Designing an antibody against human PPT2

A tryptophan, with the largest ring system of any standard amino acid, sits beside a proline on a helix of the human lysosomal thioesterase PPT2. What should an antibody offer such a surface? Every structure and binding outcome here comes from a computational prediction, and none has been measured in the laboratory.

The target sequence is: SYKPVIVVHGLFDSSYSFRHLLEYINETHPGTVVTVLDLFDGRESLRPLWEQVQGFREAVVPIMAKAPQGVHLICYSQGGLVCRALLSVMDDHNVDSFISLSSPQMGQYGDTDYLKWLFPTSMRSNLYRICYSPWGQEFSICNYWHDPHHDDLYLNASSFLALINGERDHPNATVWRKNFLRVGHLVLIGGPDDGVITPWQSSFFGFYDANETVLEMEEQLVYLRDSFGLKTLLARGAIVRCPMAGISHTAWHSNRTLYETCIEPWLS

The starting antibody variable domains are: VH: QVQLVQSGAEVKKPGSSVKVSCKASGGTFSDYAISWVRQAPGQGLEYLGYIIPIFGTANYNEKFKGRVTITADKSTSTAYMELSSLRSEDTAVYYCARGEYDYIWGSFDYWGQGTMVTVSS VL: DVVMTQSPLSLPVTLGQPASISCRSSQSLVYSHGNTFLNWFQQRPGQSPRRLIYKVSNRDSGVPDRFSGSGSGTDFTLKISRVEAEDVGVYYCMQGTHWPYTFGQGTKLEIK

The two are predicted to dock like this:
Amino acid sequence: SYKPVIVVHGLFDSSYSFRHLLEYINETHPGTVVTVLDLFDGRESLRPLWEQVQGFREAVVPIMAKAPQGVHLICYSQGGLVCRALLSVMDDHNVDSFISLSSPQMGQYGDTDYLKWLFPTSMRSNLYRICYSPWGQEFSICNYWHDPHHDDLYLNASSFLALINGERDHPNATVWRKNFLRVGHLVLIGGPDDGVITPWQSSFFGFYDANETVLEMEEQLVYLRDSFGLKTLLARGAIVRCPMAGISHTAWHSNRTLYETCIEPWLS
Amino acid sequence: QVQLVQSGAEVKKPGSSVKVSCKASGGTFSDYAISWVRQAPGQGLEYLGYIIPIFGTANYNEKFKGRVTITADKSTSTAYMELSSLRSEDTAVYYCARGEYDYIWGSFDYWGQGTMVTVSS
Amino acid sequence: DVVMTQSPLSLPVTLGQPASISCRSSQSLVYSHGNTFLNWFQQRPGQSPRRLIYKVSNRDSGVPDRFSGSGSGTDFTLKISRVEAEDVGVYYCMQGTHWPYTFGQGTKLEIK
Repeated sequence: SYKPVIVVHGLFDSSYSFRHLLEYINETHPGTVVTVLDLFDGRESLRPLWEQVQGFREAVVPIMAKAPQGVHLICYSQGGLVCRALLSVMDDHNVDSFISLSSPQMGQYGDTDYLKWLFPTSMRSNLYRICYSPWGQEFSICNYWHDPHHDDLYLNASSFLALINGERDHPNATVWRKNFLRVGHLVLIGGPDDGVITPWQSSFFGFYDANETVLEMEEQLVYLRDSFGLKTLLARGAIVRCPMAGISHTAWHSNRTLYETCIEPWLS
Repeated sequence: QVQLVQSGAEVKKPGSSVKVSCKASGGTFSDYAISWVRQAPGQGLEYLGYIIPIFGTANYNEKFKGRVTITADKSTSTAYMELSSLRSEDTAVYYCARGEYDYIWGSFDYWGQGTMVTVSS
Repeated sequence: DVVMTQSPLSLPVTLGQPASISCRSSQSLVYSHGNTFLNWFQQRPGQSPRRLIYKVSNRDSGVPDRFSGSGSGTDFTLKISRVEAEDVGVYYCMQGTHWPYTFGQGTKLEIK
């Protein structure tokens, strides 16, 4: 039988968004137990990411306990950051495939269509003023906002991303790295036509330098220092990169070709 | 010049609700946090919560979660605080205050004039 | 919650004399870049609070230079070098580092 699959949704999202993904899994892997976690839905997805990690941890423990052979995680958008933090803080997780579905793994520096509708002028150059404050860090968007023009503020103020990336010294870094390295495969999915994740290469652990030039994963300091295990995973052959053009941010979980190419092979 | 003007005093019965408004002028409403703080007669200051209007959601002091709702209307530059299931110990002056974002935040540089809410039978 | 403890709670002072108010937090208030979000507010009788000092030692615009703030970590002090009649009121310290943000009990400054 197939390993159970746990699905974690993104910002302003809910479990209903994954109905097509569930259909695809049922067709290709009949009998697979799939749980789409119905926590922090809608506006609750703005709660601090550490609060969300705690809630999702409580939900996944019994699922993992019933599946000693292991589970798979499919984590979409903001949910991919929740899942990566879960894998770091859980010394007893049994995740085989961690499937990161267009997630801002190295952060976000872009005006979304939602923000542009509310604020006609660009907000990305000014959002650091809110986000790199204690007030802002109580909201999930700010937990992974990464302004390349204010990197010193990011490194010192981020309560989430700079910590799980090992970009700031903290007492748990060695343990979190050890826990994360227990994953069987890290499957990175994203593409240039996403329209929300900015830069889209954040889904592959790439990100902007100070000139807004994208540096790929292997050029990132956190990779070179192996801060949370990326270099080790790559050397082990455990990182799968599956870029796909032509898919908008809301379509990753409802595109059959994307599923068959990038997700299906990893649901053993 | 930044100015925060609150709605007028209210007298309420126990078990009812009150909604206090705070209209901001002289500045960009969406660019900063709006906080709500209260002061019972002869007592110190107590923090209820804050809203960052750009995100359209609030962060609440756990002591008041479930009874307090903080909202903002960007089109009128007005923040609101609603307190439900009122008790006599909710009698207080309720203040709105504006914080700065940059590394000065956590400090309230402008305060409303206060709204006295009296809860009595 | 971080507990903010002020001392004294009542401070009678002769005009022209110095005054000193202590504030202690139950946890360190250091945040990022060494920033410490410890603030001081003044509430004159019948008025809304007014910010005096932010980030330990920075005077707000329009605050006389006889007011000064100092301290680090968990121990902080507001000093008034020469008390004037207009300084009567209640003084609060407040921490903005740890949610929920909290105030000290207040120190009532009076002219004897």

Residues are numbered sequentially along each chain, without a standard antibody scheme, and the target's tryptophan is Trp135. The starting antibody has no reliable placement on PPT2. It is our first working design, the best so far, against which a trial is judged.

What happens if we exchange three aromatic residues, with heavy-chain Y101F and light-chain Y31W/F37Y? The result is a predicted loss. The third heavy-chain binding loop, CDR-H3, gives up a hydroxyl, while the first light-chain loop, CDR-L1, gains a hydroxyl and a larger ring. Neither version docks convincingly, so contacts cannot explain the difference.

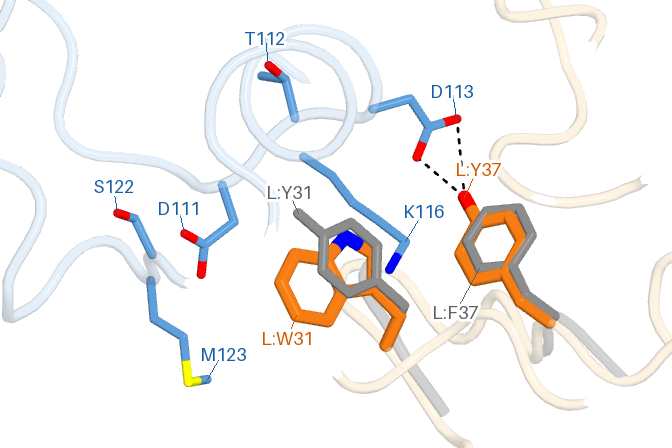
Light-chain Y31W/F37Y, with the old side chains in gray overlaid on the new pose, the new ones in orange, and target residues including Asp113, Lys116 and Met123 in blue. Each close-up shows one of several predicted models, with close polar atoms joined by dashes; a bond that most other predictions lack is treated as absent in the text.

What if the changes stay within CDR-H3, as heavy-chain Y101F/I104G/G106Y? The modelled interaction gets weaker. Bulk and glycine flexibility trade places along the loop, but the antibody still finds no settled position.

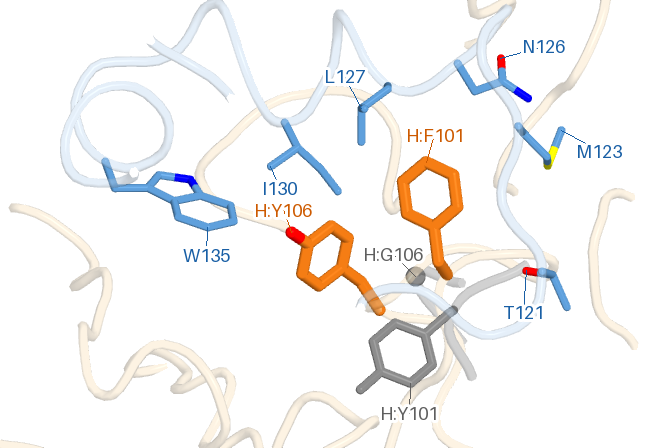
Heavy-chain Y101F/G106Y near target Met123, Leu127, Ile130 and Trp135.

How does heavy-chain Y101F fare alongside light-chain Y101R? This pair is expected to hurt. It puts a flexible, positively charged side chain in place of a CDR-L3 ring, though without a trustworthy complex we cannot say what either residue meets.

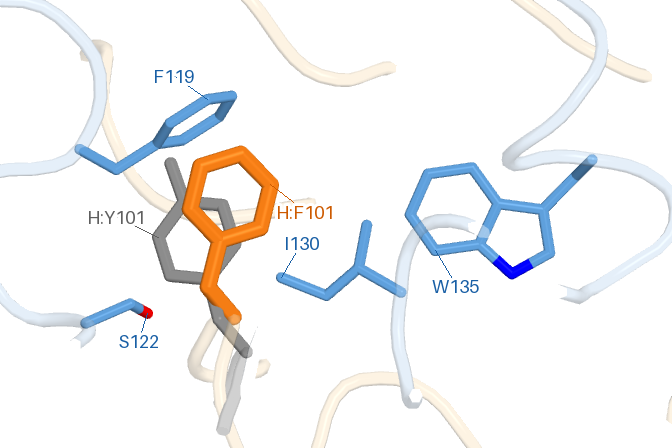
Heavy-chain Y101F near target Phe119, Ile130 and Trp135.

And heavy-chain T57G/Y101F with light-chain Y31W/S32R? Again we have a predicted loss. CDR-H2, CDR-H3 and CDR-L1 all change, the placement remains uncertain, and no single substitution can be blamed. The starting antibody remains the working design.

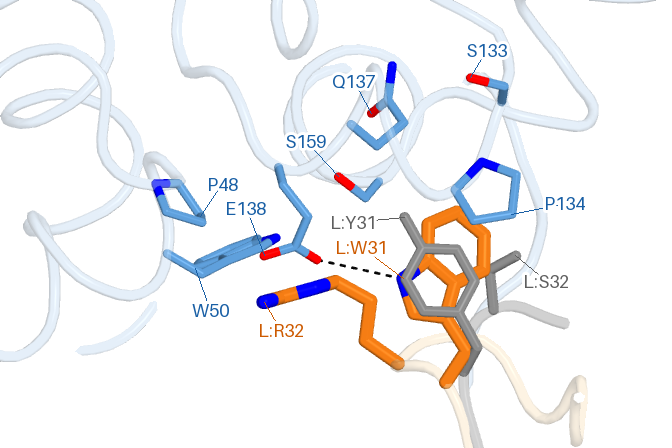
Light-chain Y31W/S32R near target Pro134, Gln137, Glu138 and Ser159.

What do you expect from heavy-chain G56E/S107G with light-chain S32R/F37Y? The predicted gain is large, and all four substitutions enter the working design. A defined complex now appears. In CDR-H2, heavy-chain Glu56 forms a salt bridge with target Arg43, while heavy-chain Gly107 in CDR-H3 just grazes target Trp135. In CDR-L1, light-chain Tyr37 rests against target Pro134 and Trp135, a natural pairing of rings. Light-chain Arg32 lies along target Asn156, Ala157 and Ser159, although it brings its positive charge near that of target Arg168. The charge pair, the ring packing and extra room beside the tryptophan may each contribute, but this trial cannot separate them.

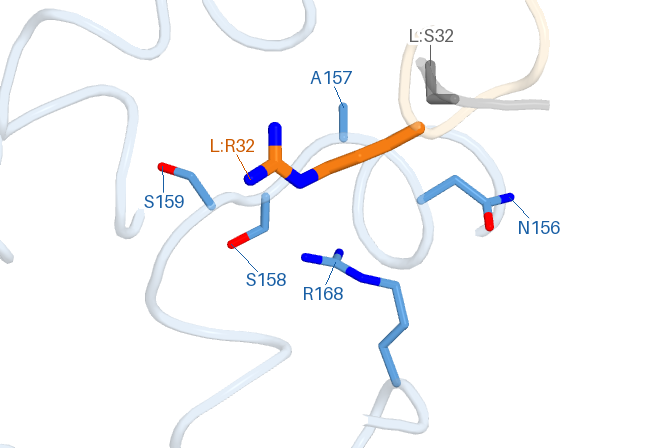
Light-chain S32R with target Asn156, Ala157, Ser159 and Arg168.

Where does heavy-chain E56G/G99V/Y101F take us? The modelled interaction is about unchanged, so the working design stays. Heavy-chain position 56 loses its salt bridge to target Arg43 but makes a backbone hydrogen bond to it. In CDR-H3, Val99 reaches target Trp135, where glycine had no consistent contact, and Phe101 covers target Ile130 and Trp135 as tyrosine did. Contacts also shift elsewhere, so gains and losses may cancel.

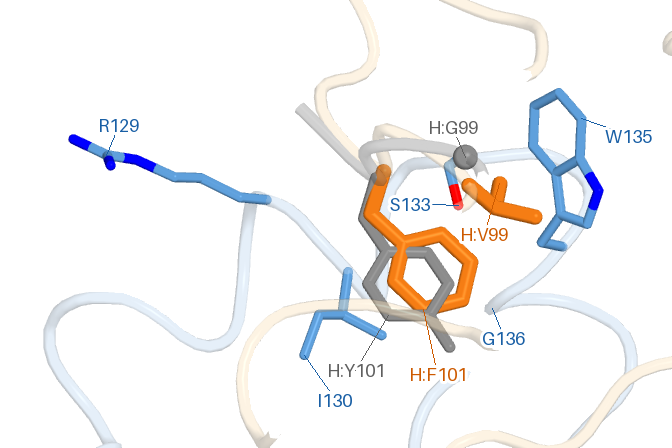
Heavy-chain G99V/Y101F with target Arg129, Ile130, Ser133 and Trp135.

What about heavy-chain I52M with light-chain Y101V? The modelled interaction gets far weaker. Heavy-chain Ile52 in CDR-H2 had been touching target Phe139, and light-chain Tyr101 had been lying against target Trp135. Afterwards the antibody cannot be placed reliably. Both replacements are hydrophobic, which suggests that shape and reach matter too, though either could be responsible.

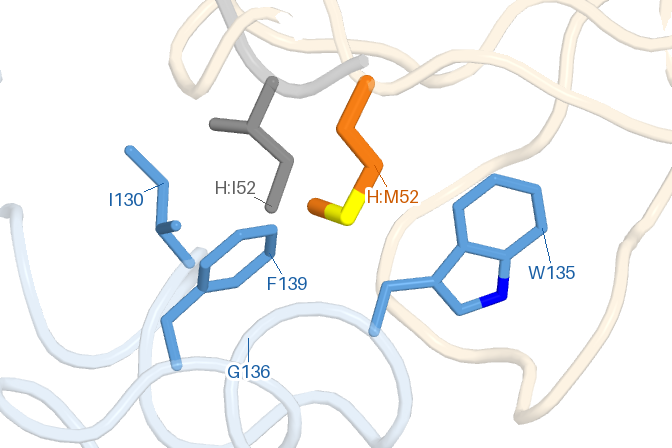
Heavy-chain I52M with target Ile130, Trp135 and Phe139.

What does light-chain Y101R do alone? It brings a large predicted loss. The tyrosine's contact with target Trp135 gives way to an uncertain complex. With only one change, we can infer that an aromatic ring suits this spot better than a long, charged side chain.

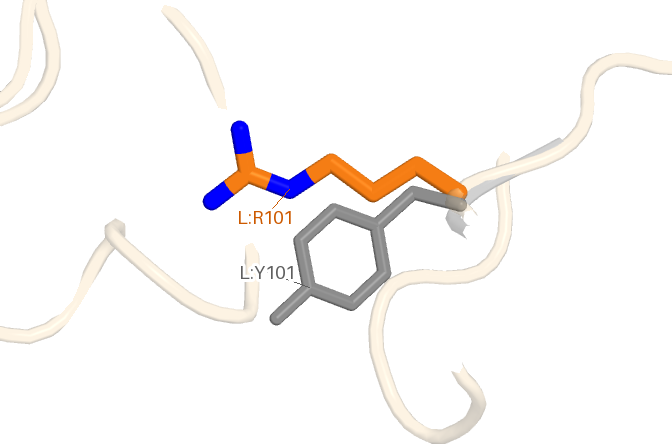
Light-chain Y101R, with no target residue near enough to be drawn.

How does the design respond to heavy-chain T57A? This substitution is expected to help, and it is carried forward. Alanine in CDR-H2 touches target Leu46 and Phe139 just as threonine did, and nearby heavy-chain Asn59 gains a hydrogen bond to target Glu138. Perhaps a methyl group fits these nonpolar neighbours better than a branched side chain bearing a hydroxyl, letting the loop settle.

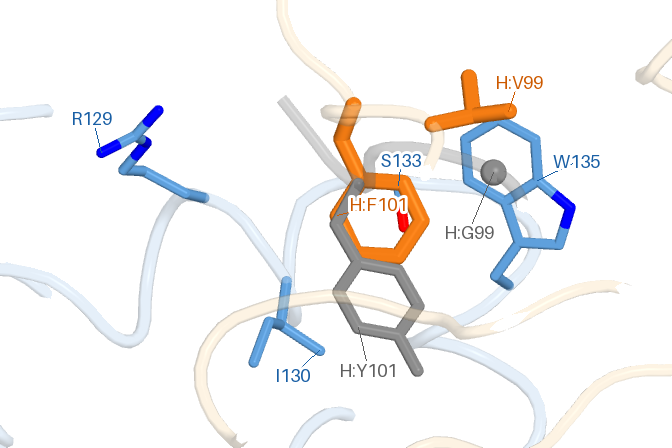
Heavy-chain G99V/Y101F with target Arg129, Ile130, Ser133 and Trp135.



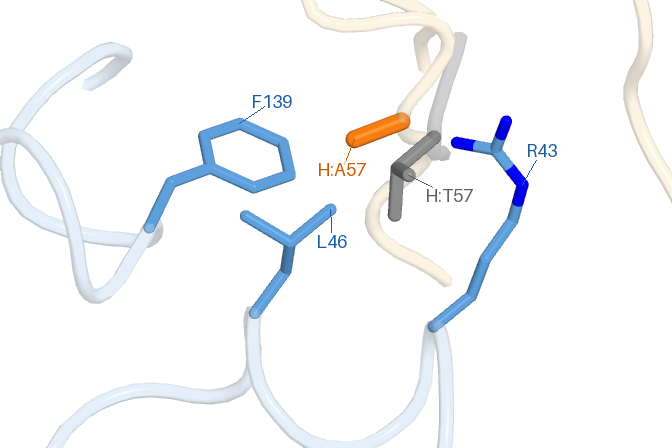
Heavy-chain T57A with target Arg43, Leu46 and Phe139.

And what of heavy-chain G99V/Y101F, the trial that comes just before that alanine is adopted? Against the working design that still has heavy-chain Thr57, it is a large predicted loss. Heavy-chain Gly99 had no consistent contact, heavy-chain Tyr101 covered target Ile130 and Trp135, and the variant has no dependable placement. The same pair is tolerated alongside heavy-chain E56G, a dependence on context that the contacts do not explain.

With heavy-chain Ala57 in place, what follows from light-chain H33D/Y101R? The modelled interaction gets weaker. In CDR-L1, His33 had a hydrogen bond to the backbone of target Tyr132, whereas Asp33 bonds backbone to backbone with target Asn156 and touches Ala157. Light-chain Arg101 still lies against target Trp135, but its hydrogen bond moves from that residue's backbone to that of Pro134. The arginine is a reasonable suspect, given its effect alone.

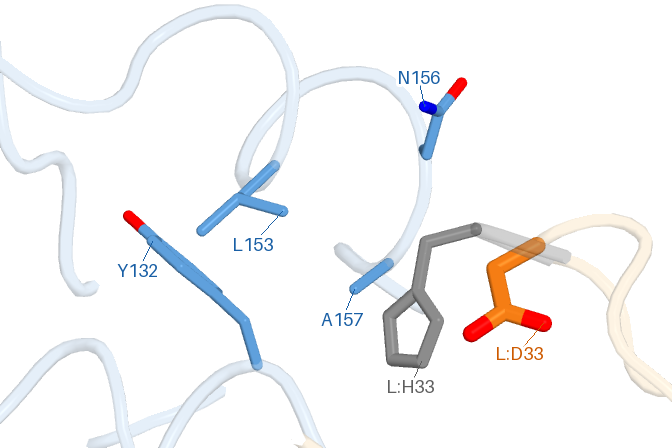
Light-chain H33D with target Tyr132, Leu153, Asn156 and Ala157.

What would heavy-chain G106Y do? It is expected to hurt badly. This CDR-H3 glycine only brushes target Trp135, and with tyrosine there the antibody loses its defined position. Light contact need not mean spare room: the loop may depend on glycine's small size or backbone freedom.

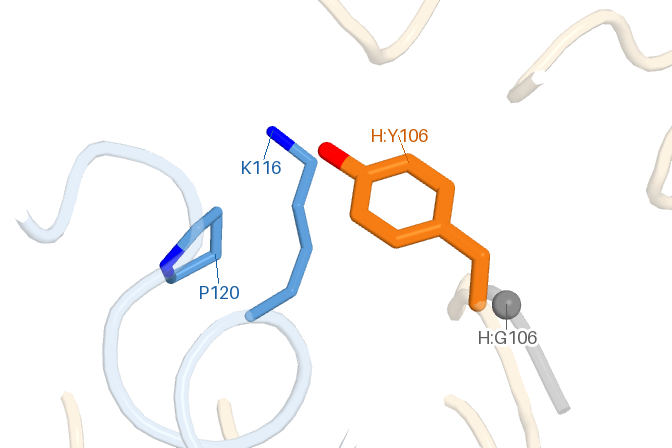
Heavy-chain G106Y near target Lys116 and Pro120.

How about heavy-chain E56G/G106Y together with light-chain H33D? This is a predicted loss, though a smaller one than for the tyrosine alone. A complex forms, but heavy-chain Tyr106 finds no lasting partner. Heavy-chain position 56 keeps its backbone hydrogen bond to target Arg43 and loses the salt bridge, while light-chain position 33 again moves from target Tyr132 to Asn156. Heavy-chain Tyr101 and Tyr103 lose contact with target Ile130 and Tyr128 respectively, suggesting a disturbed CDR-H3.

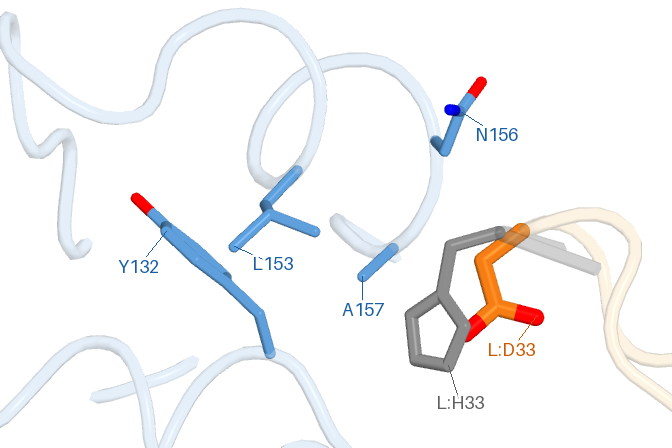
Light-chain H33D beside target Tyr132, Leu153, Asn156 and Ala157.

What comes of heavy-chain Y101L? The modelled interaction gets stronger, and leucine joins the working design. It preserves the packing against target Ile130, although a backbone hydrogen bond to target Ser133 disappears, as does the bond from heavy-chain Asn59 to target Glu138. A compact aliphatic side chain may fit the isoleucine better, but the contacts alone do not account for the gain.

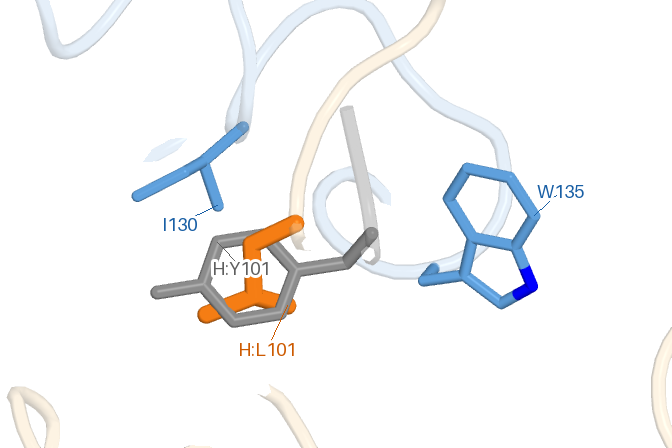
Heavy-chain Y101L with target Ile130 and Trp135.

What does light-chain Y31W change on its own? Predicted binding stays about level, and tyrosine is retained. That CDR-L1 tyrosine touches target Ser133 and Pro134, while tryptophan also reaches Tyr132, Gln137 and Ala157. CDR-H2 gains contacts too, but light-chain Trp99 leaves target Glu138 and light-chain Tyr101 stops packing against target Trp135. Broader coverage in one place seems to be paid for in another.

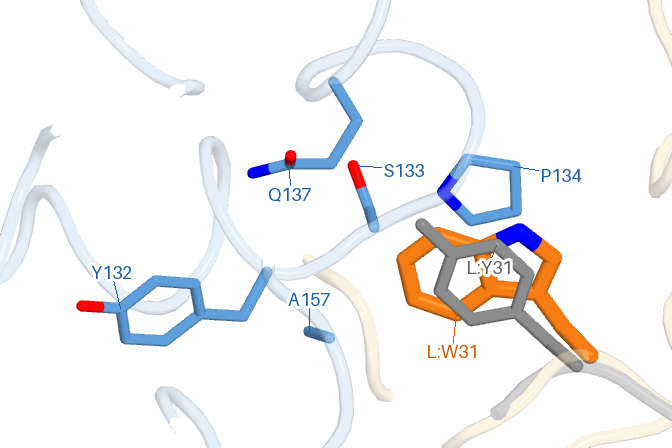
Light-chain Y31W with target Tyr132, Ser133, Pro134, Gln137 and Ala157.

The best design overall therefore carries heavy-chain G56E/T57A/Y101L/S107G and light-chain S32R/F37Y. It is a large predicted gain over the start, with moderate confidence in the modelled interface.

Its sequence is: VH: QVQLVQSGAEVKKPGSSVKVSCKASGGTFSDYAISWVRQAPGQGLEYLGYIIPIFEAANYNEKFKGRVTITADKSTSTAYMELSSLRSEDTAVYYCARGELDYIWGGFDYWGQGTMVTVSS VL: DVVMTQSPLSLPVTLGQPASISCRSSQSLVYRHGNTYLNWFQQRPGQSPRRLIYKVSNRDSGVPDRFSGSGSGTDFTLKISRVEAEDVGVYYCMQGTHWPYTFGQGTKLEIK

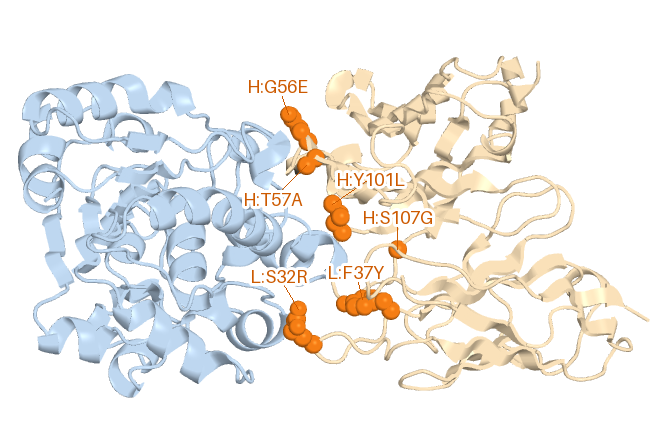
The final complex, with PPT2 in pale blue, the antibody in pale orange and the side chains that differ from the start as orange spheres.

So what does PPT2 want from a binder? The predictions favor aromatic rings around target Pro134 and Trp135, supplied by heavy-chain Tyr50 and light-chain Tyr31, Tyr37 and Tyr101. They favor nonpolar side chains over target Leu46, Ile130 and Phe139, supplied by heavy-chain Ile52, Ile54, Phe55, Ala57 and Leu101, the last two supported by single substitutions. Acidic heavy-chain Glu56 and Asp102 pair with target Arg43 and Arg129, while heavy-chain Tyr103 and light-chain His33 hydrogen-bond to the target backbone, although no trial isolates these contributions. The predictions also favor keeping glycine at heavy-chain position 106, avoiding arginine in place of light-chain Tyr101, and treating extra bulk or extra contacts as no guarantee of a better fit.